Student: The target is a DUF7683 domain-containing protein from Pseudomonas, with this sequence: MKYIIEAFDKKTEFLAFKVNLPDGYDSQLAQIMKWTLLPRGGEGYNMTMDQIAAIEVIAGRPFYDDAHIFQITSKA

The starting design is a 71-residue minibinder: GEEEEEEEEEDEEEIMEKIEAALERLREVQAALAAAIASGASSEEIKQLKNNIKGLQLRLRYLKRKLKQKQ

Where do they meet?

Tutor: The binder's second helix lies against the target's strands and nearby loops. Its L58 and Y62 cover target F8, while its R59 and R61 form salt bridges with target E6 and E13. From the first helix, binder R25 pairs with E43 in a target loop. All structures and binding changes here are computed predictions, unconfirmed by measurement.

Student: Following R61H and R65Y, how does the binder compare with the starting design?

Tutor: It is predicted to bind comparably, so neither substitution stays. In the second helix, H61 rests against target E13 without the old salt bridge, and Y65 trades a hydrogen bond to E13's backbone for packing against target F14. New packing may offset the lost polar contacts.

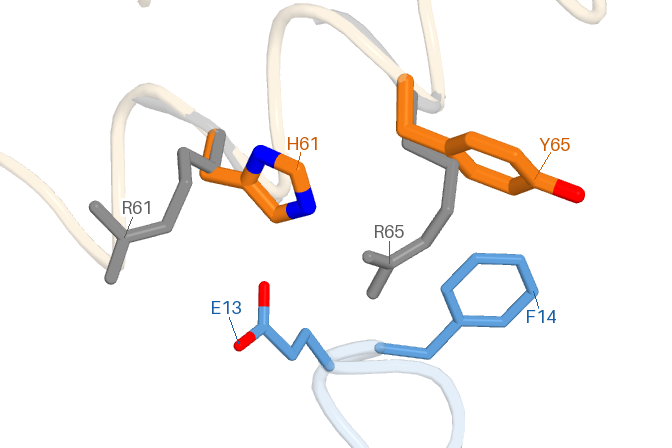
R61H and R65Y beside target E13 and F14, with old side chains in gray overlaid on the new pose, new ones in orange and target residues in blue. Each close-up shows one of several predicted models, with close polar atoms joined by dashes; the description keeps to bonds found in a majority of the models.

Student: Weaker or stronger: the binder with E3Q?

Tutor: Neither, by prediction, and it is dropped. E3, in the binder's opening loop, only grazes target K18 and N20, and glutamine finds no lasting contact. That charge seems to contribute little.

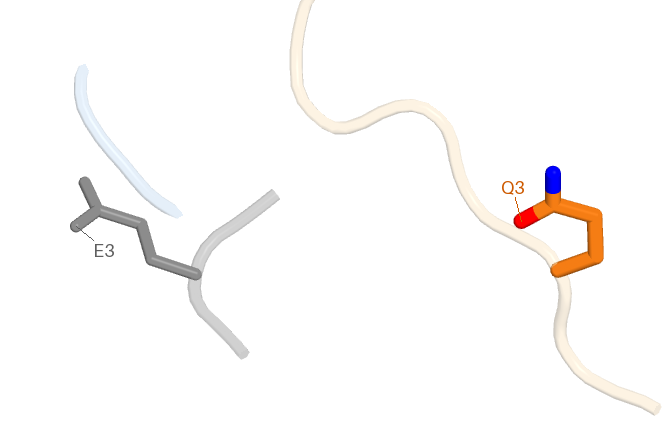
E3Q, with no target residue near enough to show.

Student: Would the variant with R25K and G55F be expected to bind less well?

Tutor: Yes, weaker binding is predicted, and both are discarded. Originally, R25 pairs with target E43 and the backbone of G55 hydrogen-bonds to target Q71. The variant cannot be placed reliably. A bulky ring may not fit where glycine lets the second helix approach closely, but either substitution could be responsible.

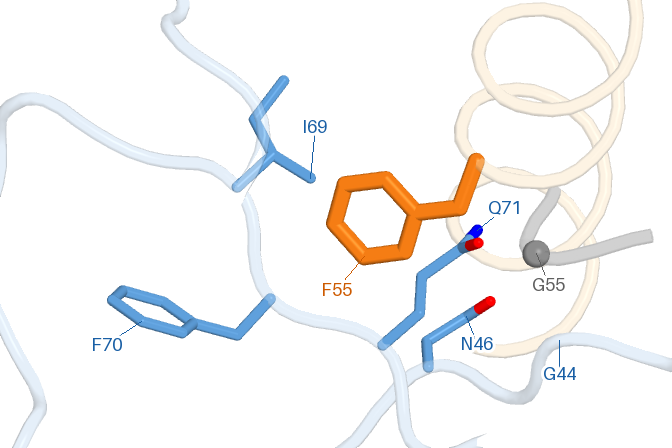
G55F among target G44, N46, I69 and Q71.

Student: Are E2M and E5Q together predicted to strengthen or weaken binding?

Tutor: Neither; predicted binding stays about the same, so the starting design stands. Loop position 2 has no stable contact before or after, and position 5 loses only a glancing touch with target K18.

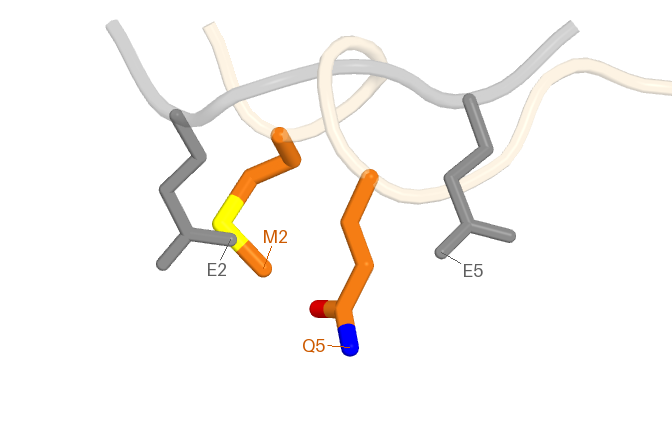
E2M and E5Q, with no target residue close enough to draw.

Student: Hypothetically, would Y62R make this binder worse or better?

Tutor: Worse, the prediction says. Y62 in the second helix lies against target F8 and L15, whereas the arginine variant has no dependable placement. That hydrophobic patch probably suits an aromatic ring better than a charged group. Tyrosine stays.

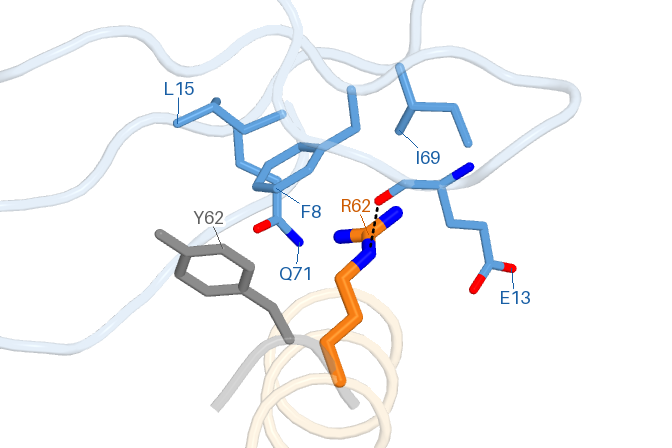
Y62R near target F8, E13 and L15.

Student: Does the L58P variant, as modelled, hold on to the target more tightly?

Tutor: Seemingly not; its predicted grip loosens, so leucine remains. L58 nestles among target F8, E13, I69 and Q71, and with proline the binding arrangement is uncertain. Proline lacks the backbone NH that helices use for hydrogen bonding, so it may distort the second helix as well as remove packing.

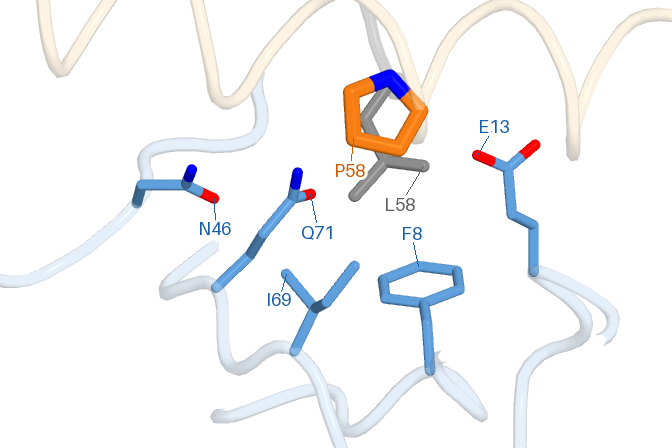
L58P facing target F8, E13, I69 and Q71.

Student: Following R59F, how does the binder compare with the best design so far?

Tutor: It is expected to bind comparably and is not adopted. Arginine's salt bridge to target E6 and hydrogen bond to Q71 disappear, while the ring lies along target G42, E43 and G44. Packing on that loop may compensate.

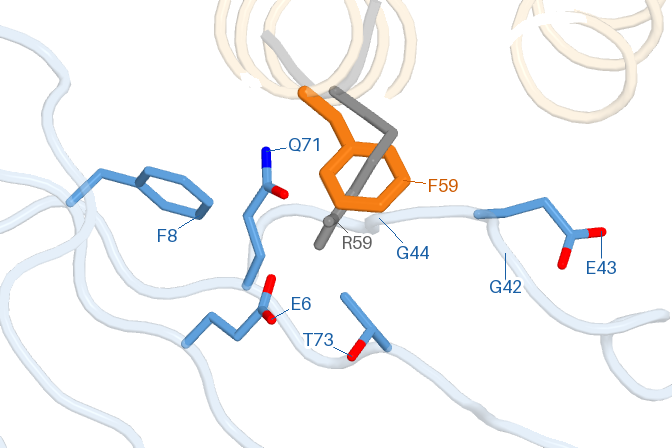
R59F with target E6, G42, E43, G44 and Q71.

Student: Weaker or stronger: the binder with R59K?

Tutor: Much stronger, by prediction, making this the best design so far. Lysine keeps the salt bridge to target E6 and the packing against G44, but gives up arginine's contacts with E43 and Q71. Its smaller charged group may fit more easily between strand and loop, though the contacts alone do not explain so large a gain.

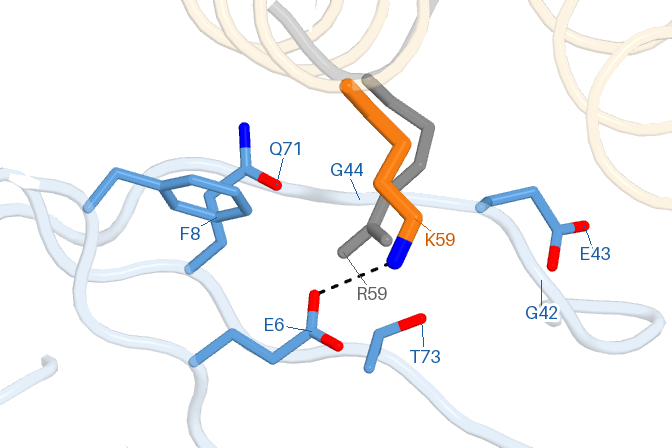
R59K with target E6, E43, G44 and Q71.

Student: With K59 carried forward, would weaker binding be expected from R25M and R65Y?

Tutor: Yes, far weaker binding is predicted, and neither is kept. In the K59 design, R25 pairs with target E43 and hydrogen-bonds to the backbones of target L37 and L38. Methionine retains only packing against E43. Y65 still touches target F14 but loses the bond to E13's backbone. Both positions shed polar contacts, and this trial cannot divide the cost.

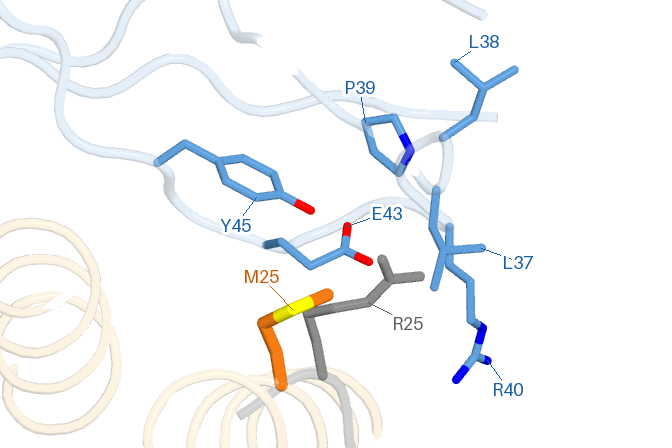
R25M beside target L37, L38, R40 and E43.

Student: Is the variant with E24Y and Y62F predicted to strengthen or weaken binding?

Tutor: It is predicted to weaken it and is set aside. Position 24 in the first helix skims target R40 either way, and F62 covers target F8 and L15 as tyrosine does. These similar contacts leave the loss unexplained.

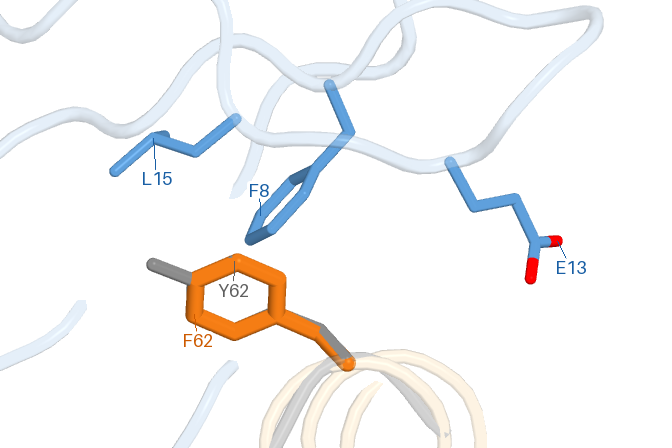
Y62F against target F8, E13 and L15.

Student: Hypothetically, would K59E make predicted binding worse or better?

Tutor: Far worse, as computed, so lysine stays. K59 pairs with target E6, and no trustworthy pose emerges with glutamate. Reversing the charge probably replaces attraction with repulsion, since target E43 is also nearby.

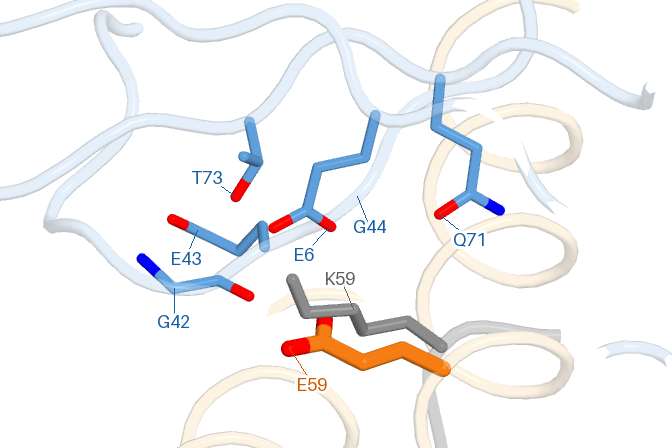
K59E near target E6, E43 and G44.

Student: Does the modelled R25A variant hold on more tightly?

Tutor: Seemingly not; its predicted grip loosens, and arginine is retained. Alanine still touches target E43 but cannot form the salt bridge or the hydrogen bonds to the L37 and L38 backbones. This single substitution suggests that arginine is useful despite the like charge of nearby target R40.

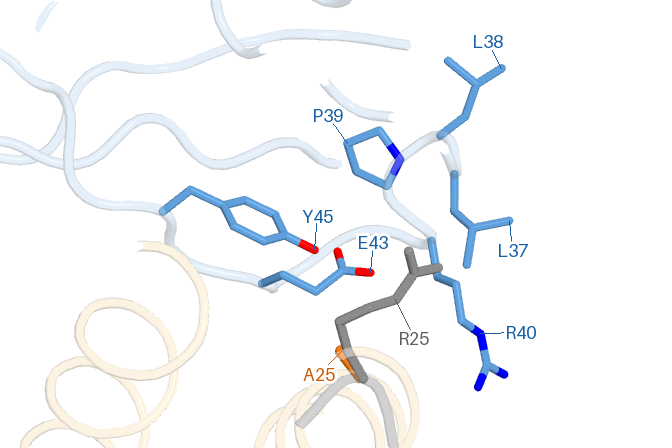
R25A beside target L37, L38, R40 and E43.

Student: Following N51Y and K59Y, how does the binder compare with the best design so far?

Tutor: It is predicted to bind far worse, so both are rejected. Beforehand, N51 in the second helix hydrogen-bonds to the backbone of target N46, and K59 pairs with target E6. The new contacts cannot be assigned with confidence. Lost polar interactions or crowding by either ring could be the cause.

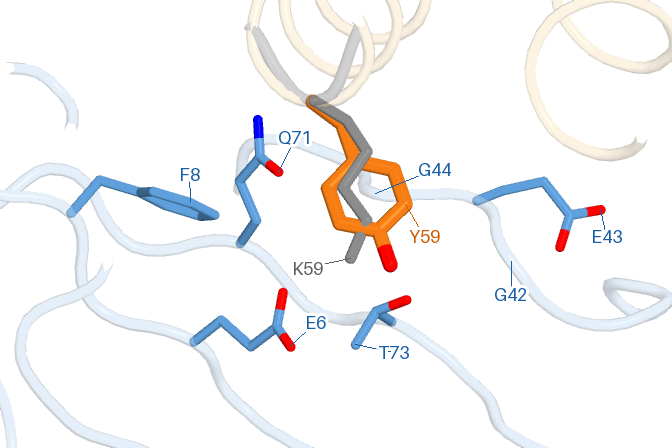
K59Y among target E6, F8, G44 and Q71.

Student: Weaker or stronger: the binder with R25F?

Tutor: Much weaker in the prediction, and it is not kept. The ring lies against target E43 and Y45 but makes none of arginine's polar contacts. Binder N51 also loses its bond to target N46, and K59 its packing against target G44, so the rigid ring may disturb how the second helix sits.

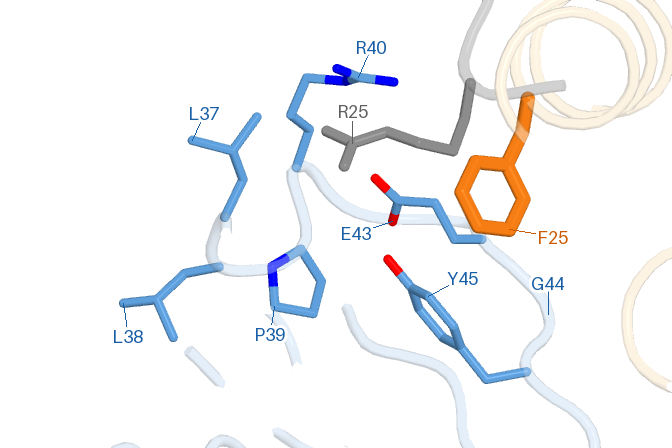
R25F near target L37, E43 and Y45.

Student: Would the L56S variant be expected to bind less well?

Tutor: Yes, weaker binding is predicted, so leucine stays. L56 in the second helix rests against target E43 and shares a backbone hydrogen bond with target G44; serine merely brushes G44. Binder R25 also loses its bonds to target L37 and L38, although R65 gains a salt bridge to target E13. Leucine's bulk may help seat the target loop against both helices.

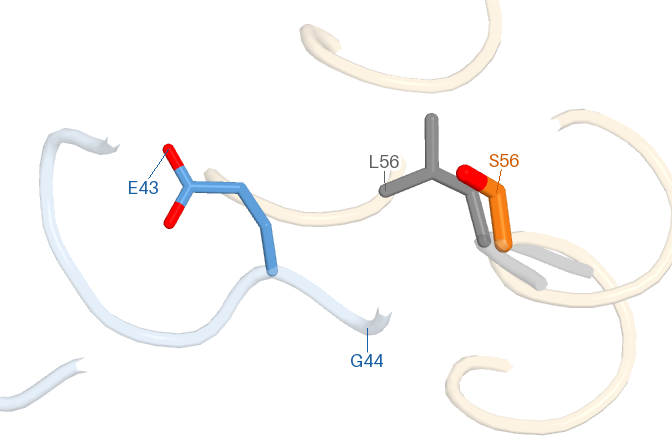
L56S next to target E43 and G44.

Student: Is A21N predicted to strengthen or weaken binding?

Tutor: It is predicted to strengthen it, and joins K59 in the best design so far. Alanine in the first helix hardly reaches target G41, whereas asparagine hydrogen-bonds to that backbone and leans on target R40. Binder K59 gains bonds to target T73 and the G42 backbone, while R25 loses its bond to target L37. A small amide plausibly suits the exposed backbone of this glycine-rich loop.

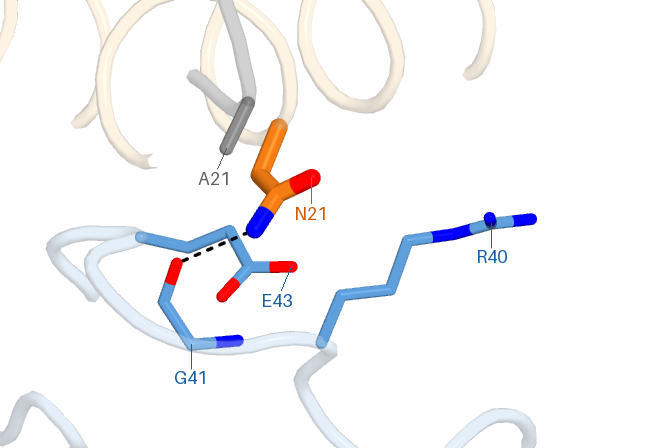
A21N with target R40, G41 and E43.

Student: Hypothetically, would adding E9N make predicted binding worse or better?

Tutor: Neither, as modelled, so E9 remains. This binder loop position makes no persistent contact with the target as either residue.

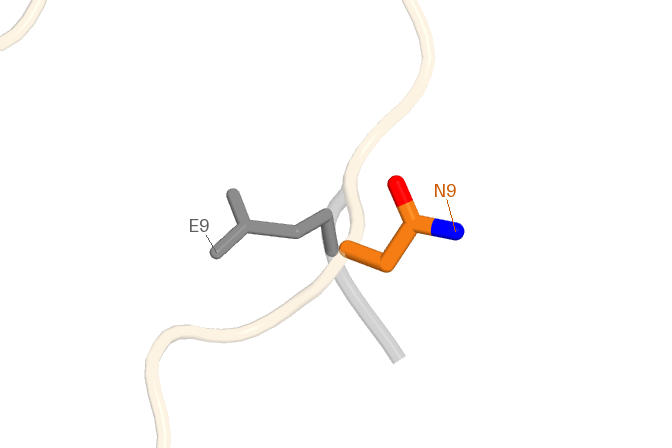
E9N, with no target residue within drawing range.

Student: Does the variant with A22N and E28D, as modelled, hold on more tightly?

Tutor: Seemingly yes, by prediction, and both first-helix substitutions are kept. A22 only grazes target E43, while N22 packs against it and hydrogen-bonds to the backbones of target G42 and G44. D28 loses a faint contact with target L37. Meanwhile, binder N21 shifts its packing from target R40 to E43, and R25 loses both its bond to target L38 and its closeness to positive R40. The new backbone bonds are a plausible explanation, but neither substitution is tested alone.

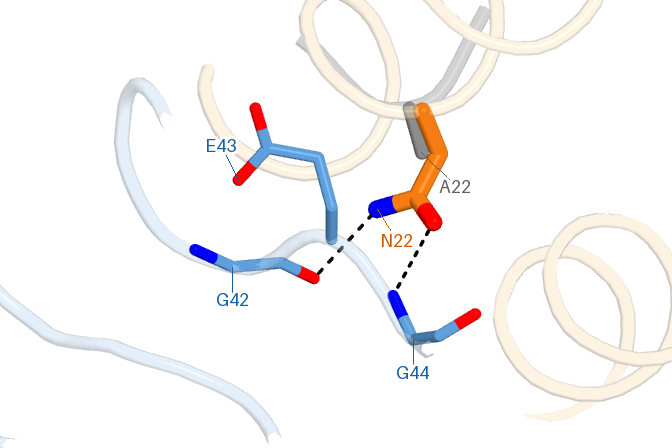
A22N alongside target G42, E43 and G44.

Student: Which design comes out best overall?

Tutor: The one carrying A21N, A22N, E28D and R59K, which is predicted to bind far better than the start and has a confidently modelled interface. Its sequence is: GEEEEEEEEEDEEEIMEKIENNLERLRDVQAALAAAIASGASSEEIKQLKNNIKGLQLKLRYLKRKLKQKQ

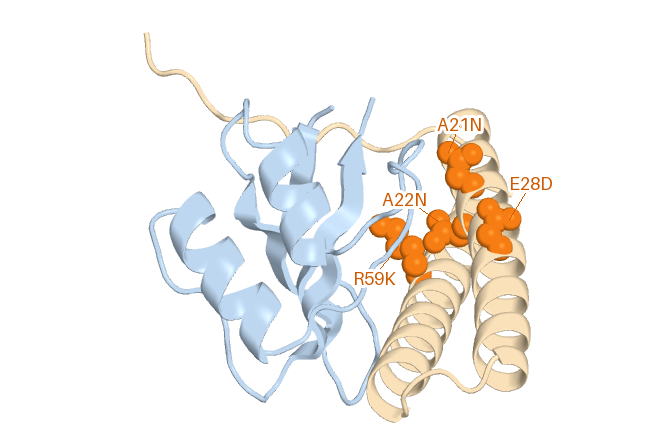
The whole final complex, with the target in pale blue, the binder in pale orange and side chains that differ from the start as orange spheres.

Student: What does this target want from a binder?

Tutor: On the binder's second helix, the predictions favor leucine at 58 and tyrosine at 62 over the hydrophobic patch around target F8, with leucine at 56 against target E43 and G44. At 59, facing target E6, they strongly favor lysine. Charge alone is not the whole story there, since arginine fares about the same as phenylalanine.

On the first helix, they favor side chains that hydrogen-bond to the target loop from L37 to Y45: asparagine at 21, probably asparagine at 22, and arginine at 25, which in the final design bonds to target Y45 and the L37 backbone.

They argue against proline at 58, arginine at 62, serine at 56, a negative charge at 59 and nonpolar replacements at 25. Keeping G55 and N51 looks prudent, though that evidence comes from paired substitutions. The substitutions tried in the acidic opening loop make little predicted difference, so attention belongs on the two helix faces that meet the target.